Engineer: How does a nanobody grip a surface where hydrophobic side chains lie among charged ones, covering the former without stranding the latter away from water? Our target is sulfide:quinone oxidoreductase from Nitrosomonas.

Target: MSIVTTKLDEKLFITGQISVDDLAEIATAGYQSIICNRPDHEEGETQPTSLELEKAARILGINFIYLPIEVGPVSTRKIESFNKLLTELPGPILAFCNTGNRARALYELN

Starting nanobody: EVQLVESGGGLVQPGGSLRLSCAASGRTSSDDAMGWYRQAPGKGRELVAGILLSGDLTGYADSVKGRFTISRDNAKNTLYLQMNSLRPEDTAVYYCAFIRRIPSGSYYRIRFYWGQGTLVTVSS

Backbone model:
Amino acid sequence: MSIVTTKLDEKLFITGQISVDDLAEIATAGYQSIICNRPDHEEGETQPTSLELEKAARILGINFIYLPIEVGPVSTRKIESFNKLLTELPGPILAFCNTGNRARALYELN
Amino acid sequence: EVQLVESGGGLVQPGGSLRLSCAASGRTSSDDAMGWYRQAPGKGRELVAGILLSGDLTGYADSVKGRFTISRDNAKNTLYLQMNSLRPEDTAVYYCAFIRRIPSGSYYRIRFYWGQGTLVTVSS
């Protein structure tokens, strides 16, 4: 599988929605951590839940962090949490939401 | 350092069964994980089944759920994959993987160790 990723810096990459089936390729590509910025139940039955993705990530050994960012204004607390994760998580980090745009916005707001 | 030796592959008819084994040597921790991956010709390597060495979580690819069972003998440090109801699309080289999880602050860095692979061919 070839998910389309965009590099934002040496440590951080972004993408759109991923599936359980994508996780093996993400791990073997060398990503150490995944940040899920997409709130659960944002789209119907086609959206994997963060729990499903986290279980698969644990089997692969990848750190998986659920930090949901809703559409609209982003709280200062969420920005601070995201920045803390970028510091603490081993990279490369893959952050995702539906299209990647919310993850990009979090990165750019610091 | 972890070394992995797979065995148990072979030729089997559709509907048949095989049991793969992976003997692991080296130090292990309950933080680590192991799994079976496979690679069919012209395709990338995909996860088949995985297990945490703590024993509290197993996972399977959708294509094998209900047909394959992963298990581990902790005393022998050996990982197994029982493959039942085999289909031609299960034909692949099967790899054992060991995933060392190295603490890094509140998180882990991961390192994969791979076996040599064992060929499974499912054909009439």

Analyst: Every structure and binding effect here is a computed estimate, untested by experiment. Numbering is sequential along each chain, without an antibody scheme. Initially, the binder's framework and CDR2 cover target Arg58, Ile59 and Leu60, while CDR3 reaches target Asn63, Ile65 and Leu89.

Engineer: Evaluate Leu52Val, Ile99Asp and Arg109Ile: better, worse or equivalent?

Analyst: Predicted equivalent, in a different pose. Binder position 52 loses its packing, Asp99 forms a salt bridge with target Arg58, and position 109 trades target Pro90 for Ile65 and Leu85. Gains may offset losses. The start remains our baseline, which only an improvement replaces.

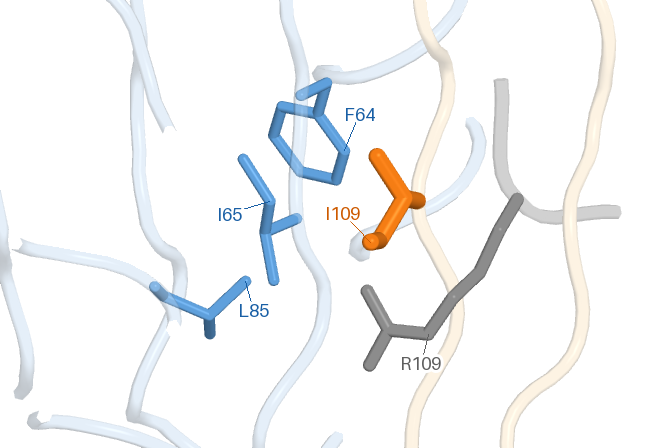
Arg109Ile near target Phe64, Ile65 and Leu85 in the new pose, with the old side chain gray, the new orange and target residues blue. In every panel, a dashed line is a polar contact in that particular model; the text counts only contacts that most of the models share.

Engineer: With Asp56Trp, Tyr107Thr and Phe112Leu, would binding suffer?

Analyst: Yes, severely, by prediction. No reliable pose emerges. In the baseline's CDR3, Tyr107 rests on target Ile65, Glu88 and Leu89, and Phe112 on target Ala27, but their removal cannot be separated from adding bulky Trp56.

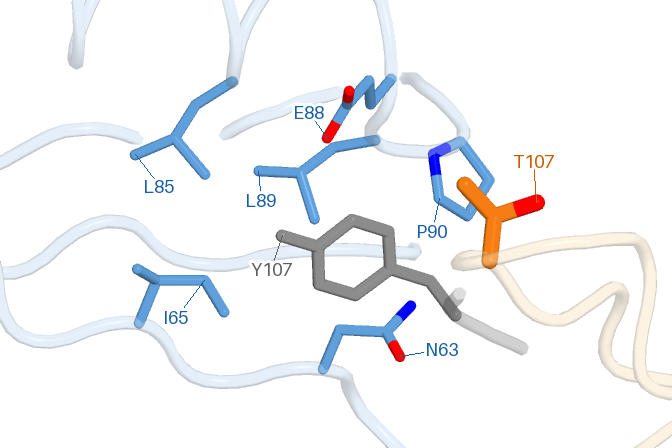
Tyr107Thr overlaid on the baseline pose, near target Ile65, Glu88 and Leu89.

Engineer: What do Leu57Trp, Tyr107Ser and Phe112Ile do to binding?

Analyst: They strengthen predicted binding, making this mutant the baseline. In CDR2, Leu57 reaches only target Ile59, whereas tryptophan also covers Lys55 and Ala56. Framework Tyr37 gains a hydrogen bond to the target's Ile59 backbone. These gains plausibly outweigh the reduced packing at binder positions 107 and 112.

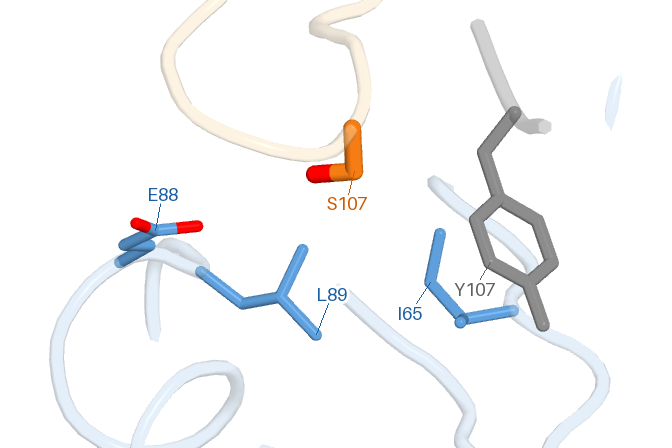
Tyr107Ser in the new pose, near target Ile65, Glu88 and Leu89.

Engineer: Would you expect Asp31Glu, Gly50Lys and Ile51Val to help?

Analyst: No, they should greatly hinder engagement. The mutant has no dependable pose. Lysine may not fit where binder Gly50 grazes target Ile59, and lengthening Asp31 in CDR1 could disturb its salt bridge with target Arg58.

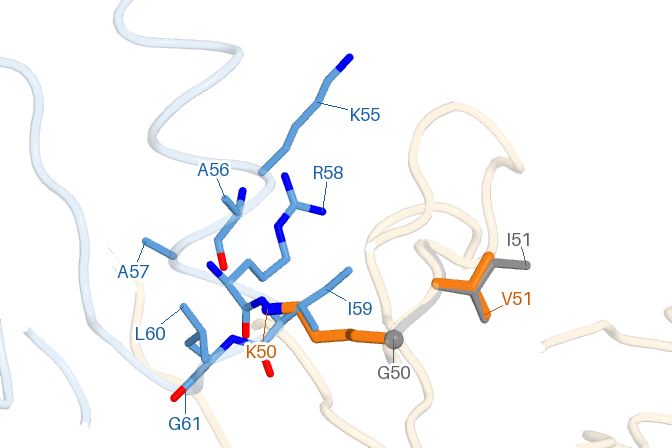
Gly50Lys and Ile51Val overlaid on the baseline pose, near target Arg58, Ile59 and Leu60.

Engineer: If we make Ile51Val, Trp57Tyr and Ser107Tyr, do we lose affinity?

Analyst: No, predicted affinity rises greatly, and this becomes the baseline. Binder Tyr57 keeps tryptophan's partners, Tyr107 lies against target Ile65 and Leu85, and Tyr37 adds a hydrogen bond to the target's Leu60 backbone. Binder Leu52 and Ser106 give up contacts. Restored aromatic packing in CDR3 may contribute, though no edit is isolated.

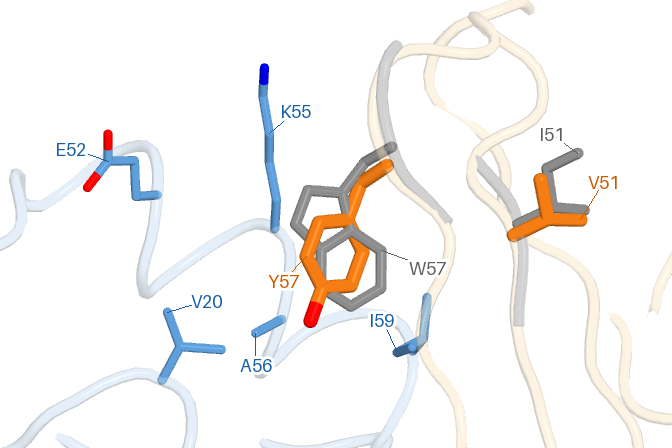
Trp57Tyr and Ile51Val near target Lys55, Ala56 and Ile59.

Engineer: What is your best estimate for Gly50Tyr, Tyr57Arg and Arg109Val?

Analyst: Much weaker binding, by this estimate, with no credible pose. Binder Tyr50 may crowd target Ile59, Arg57 could repel target Lys55, and valine lacks the side-chain donor with which Arg109 bonds to the target's Glu88 backbone.

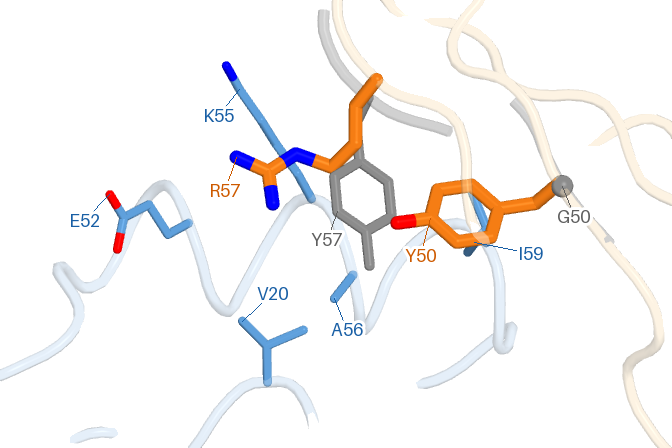
Tyr57Arg and Gly50Tyr overlaid on the baseline pose, near target Lys55 and Ile59.

Engineer: Evaluate Leu52Ile, Tyr57Thr and Arg101Phe.

Analyst: A worse binder, as modelled. Although Ile52 adds contact with target Ile59, Thr57 retains only target Lys55, and Phe101 forfeits CDR3's salt bridge to target Glu54. Binder Tyr37 also loses its hydrogen bonds. Any of these losses could matter.

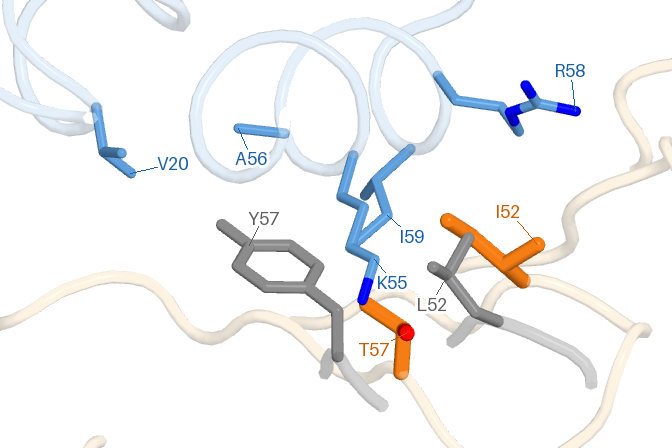
Leu52Ile and Tyr57Thr near target Lys55, Arg58 and Ile59.

Engineer: Would binding suffer with Ala33Thr, Tyr57Trp and Tyr107Ile?

Analyst: Yes, a large loss is predicted, and the pose is unresolved. Tryptophan fits at 57 in an earlier baseline, so suspicion falls more on losing Tyr107's ring or enlarging CDR1's Ala33 beside target Arg58 and Ile59.

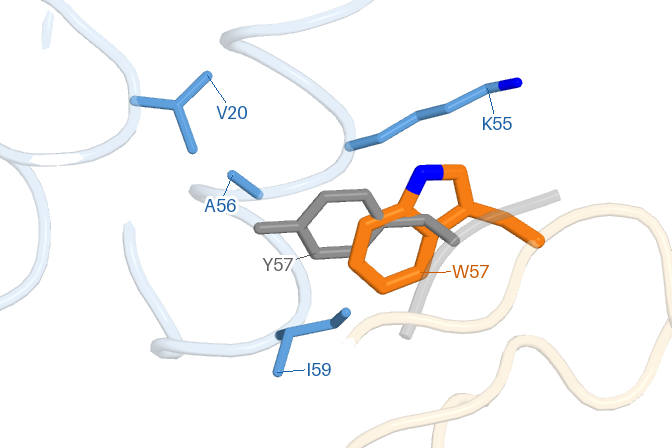
Tyr57Trp near target Val20, Lys55, Ala56 and Ile59.

Engineer: What does Tyr57Ala alone do?

Analyst: It weakens predicted binding. Tyrosine spreads across target Lys55, Ala56 and Ile59, while alanine only brushes Ile59. The ring apparently supplies coverage of this helix that a methyl group cannot.

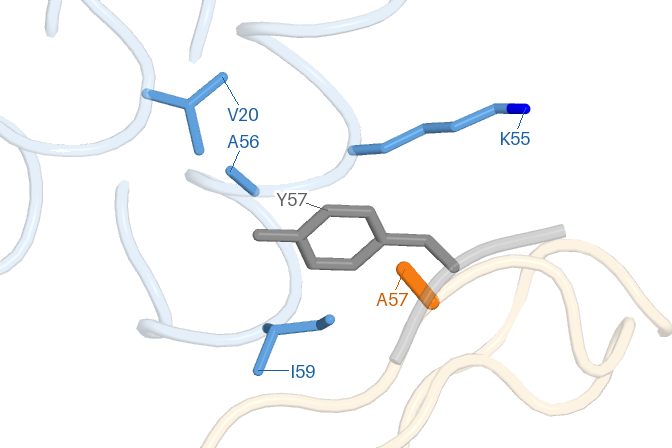
Tyr57Ala near target Lys55, Ala56 and Ile59.

Engineer: Would you expect Gly50Glu to help?

Analyst: No, it should hinder engagement severely. No convincing pose remains. Glycine sits next to hydrophobic target Ile59, where glutamate probably brings both unwanted bulk and a charge that is costly to bury.

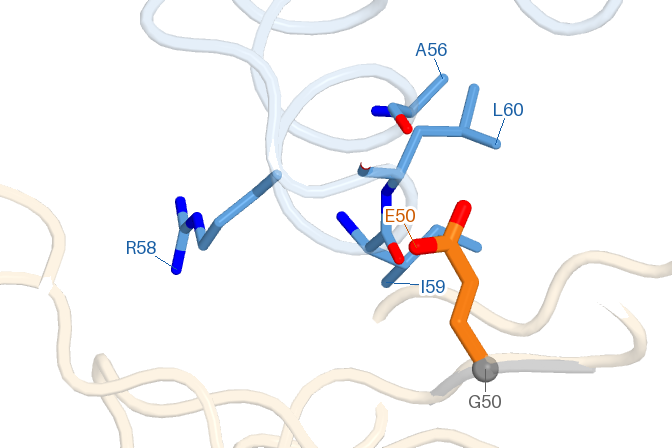
Gly50Glu overlaid on the baseline pose, near target Ile59 and Leu60.

Engineer: Do we lose affinity with Asp31Phe, Arg109Gly and Ile110Leu?

Analyst: Yes, computed affinity falls sharply. The pose shifts, and binder position 31 loses its salt bridge and hydrogen bond to target Arg58. Positions 109 and 110 lose hydrogen bonds to target Glu88 and Asn63, respectively. Several polar anchors vanish together, leaving their individual importance uncertain.

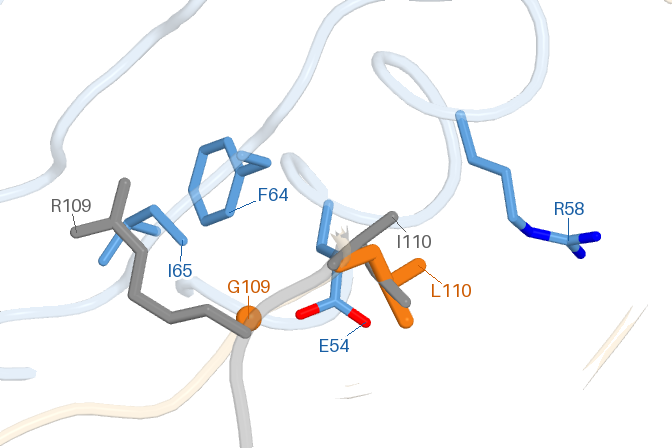
Ile110Leu and Arg109Gly in the new pose, near target Glu54, Arg58 and Ile65.

Engineer: Do Gly59Phe, Arg101Ser and Arg109Tyr strengthen, weaken or preserve binding?

Analyst: They weaken it, by this estimate. The binder's Phe59, in CDR2, reaches target Val20, but replacing the arginines removes links to target Glu54 and Glu88, and Tyr37's hydrogen bonds disappear. The added packing seems insufficient compensation.

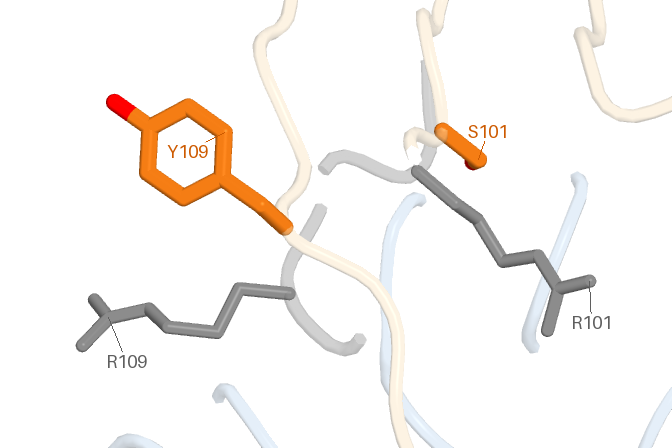
Arg101Ser and Arg109Tyr in the new pose, with no target residue close enough to draw.

Engineer: Gly50Ser, Gly59Ser and Tyr107Phe: better, worse or equivalent?

Analyst: Predicted worse. Both serines lie by target Ile59, and the ring at 107 moves from target Ile65 and Leu85 to Asn63, Leu89 and Pro90. The shifted pose costs binder Asp31 and Tyr37 their hydrogen bonds, which may explain the decline.

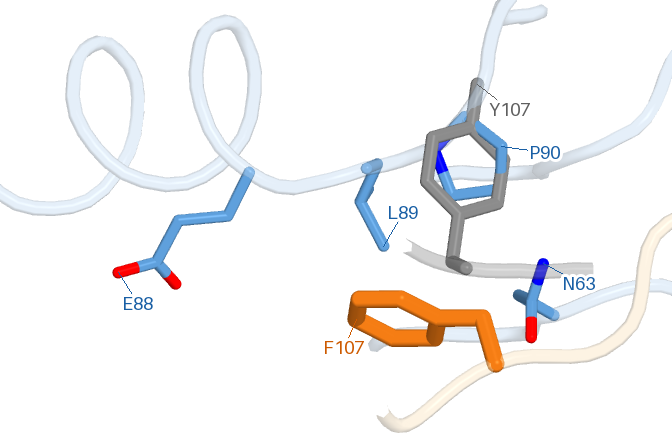
Tyr107Phe in the new pose, near target Asn63, Leu89 and Pro90.

Engineer: Would Ser29Phe, Val51Ile and Tyr57Leu make binding suffer?

Analyst: Yes, greatly, in the prediction. Binder position 29 has no lasting contact either way, and 51 still grazes target Ile59. Leu57 meets target Lys55, Arg58 and Ile59 but leaves Ala56. The pose shifts, again breaking hydrogen bonds from binder Asp31 and Tyr37.

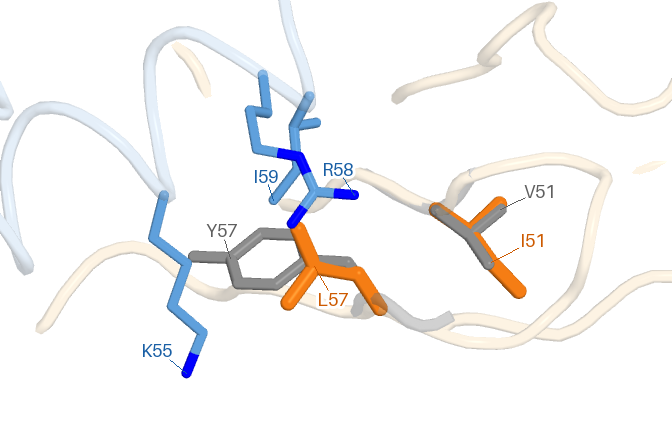
Tyr57Leu and Val51Ile in the new pose, near target Lys55, Arg58 and Ile59.

Engineer: What does Val51Ile do by itself?

Analyst: Nothing notable; predicted binding holds steady. Either residue only skims target Ile59. That points toward Tyr57Leu in the previous mutant, without clearing Ser29Phe.

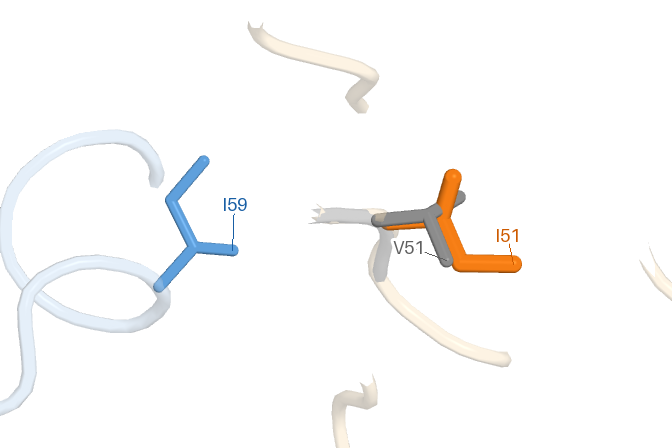
Val51Ile near target Ile59.

Engineer: Would you expect Leu52Ile alone to help?

Analyst: Yes, it should help, and it joins the baseline. Both isomers lean on target Lys55 and Arg58, but binder Ser106 now contacts target Lys84 and hydrogen-bonds to Glu88. Different branching in CDR2 may subtly reseat the binder. The earlier loss with Leu52Ile therefore probably reflects its companion edits.

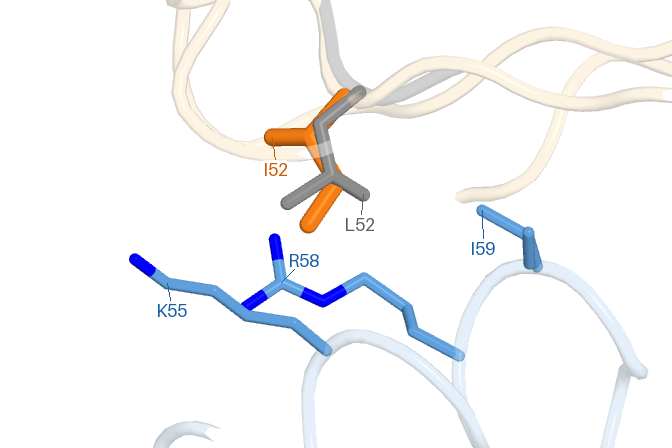
Leu52Ile near target Lys55, Arg58 and Ile59.

Engineer: If we make Tyr108Gly, do we lose affinity?

Analyst: No, predicted affinity is kept, and the baseline stands. This CDR3 position hardly meets target Asn63 with or without its ring, so the side chain appears dispensable.

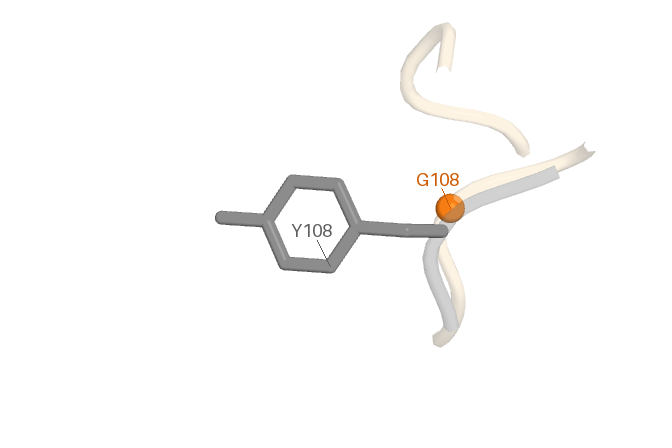
Tyr108Gly, with no target residue close enough to draw.

Engineer: What is your estimate for Ile110Pro?

Analyst: Binding is predicted to weaken greatly. Proline still sits against target Gly61 and Asn63, but the backbone hydrogen bond to Asn63 and packing against Arg58 disappear. Proline lacks an amide hydrogen and constrains the backbone, either of which could compromise CDR3's fit.

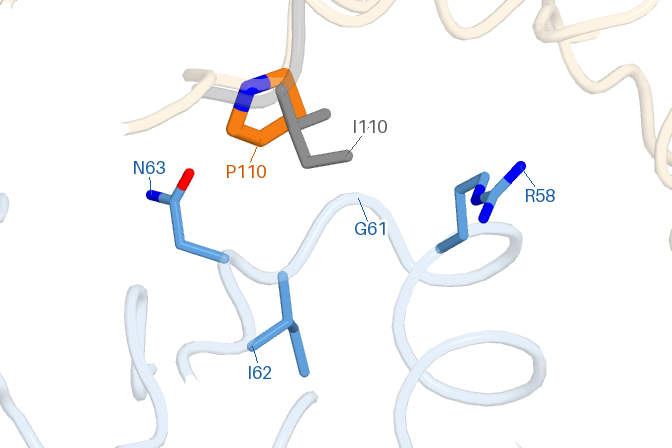
Ile110Pro near target Arg58, Gly61, Ile62 and Asn63.

Engineer: Which design comes out best overall?

Analyst: The one carrying Ile51Val, Leu52Ile, Leu57Tyr and Phe112Ile, predicted to bind far better than the start: EVQLVESGGGLVQPGGSLRLSCAASGRTSSDDAMGWYRQAPGKGRELVAGVILSGDYTGYADSVKGRFTISRDNAKNTLYLQMNSLRPEDTAVYYCAFIRRIPSGSYYRIRIYWGQGTLVTVSS

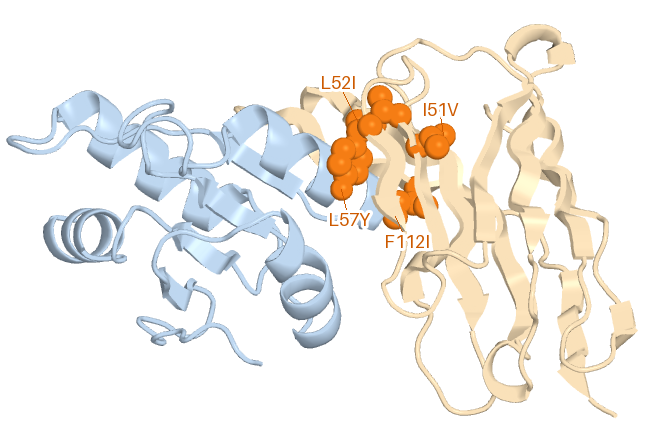
The final complex, target pale blue and binder pale orange, with side chains differing from the start as orange spheres.

Engineer: What does this target want from a binder?

Analyst: The predictions favor close packing on the target helix bearing Lys55, Arg58 and Ile59, using an aromatic ring at binder position 57, isoleucine at 52 and tiny glycine at 50. Binder Tyr107 covers a second patch around target Ile65.

They also favor polar anchors around that packing: acidic Asp31 against target Arg58, basic Arg101 against target Glu54, Tyr37 bonding to the target backbone, and Ile110's backbone bonding to target Asn63. Support for most of these comes from combined edits. Binder positions 51 and 108 tolerate the single edits tried. The changes to avoid, by these predictions, are bulk or charge at 50, a small side chain at 57 and proline at 110.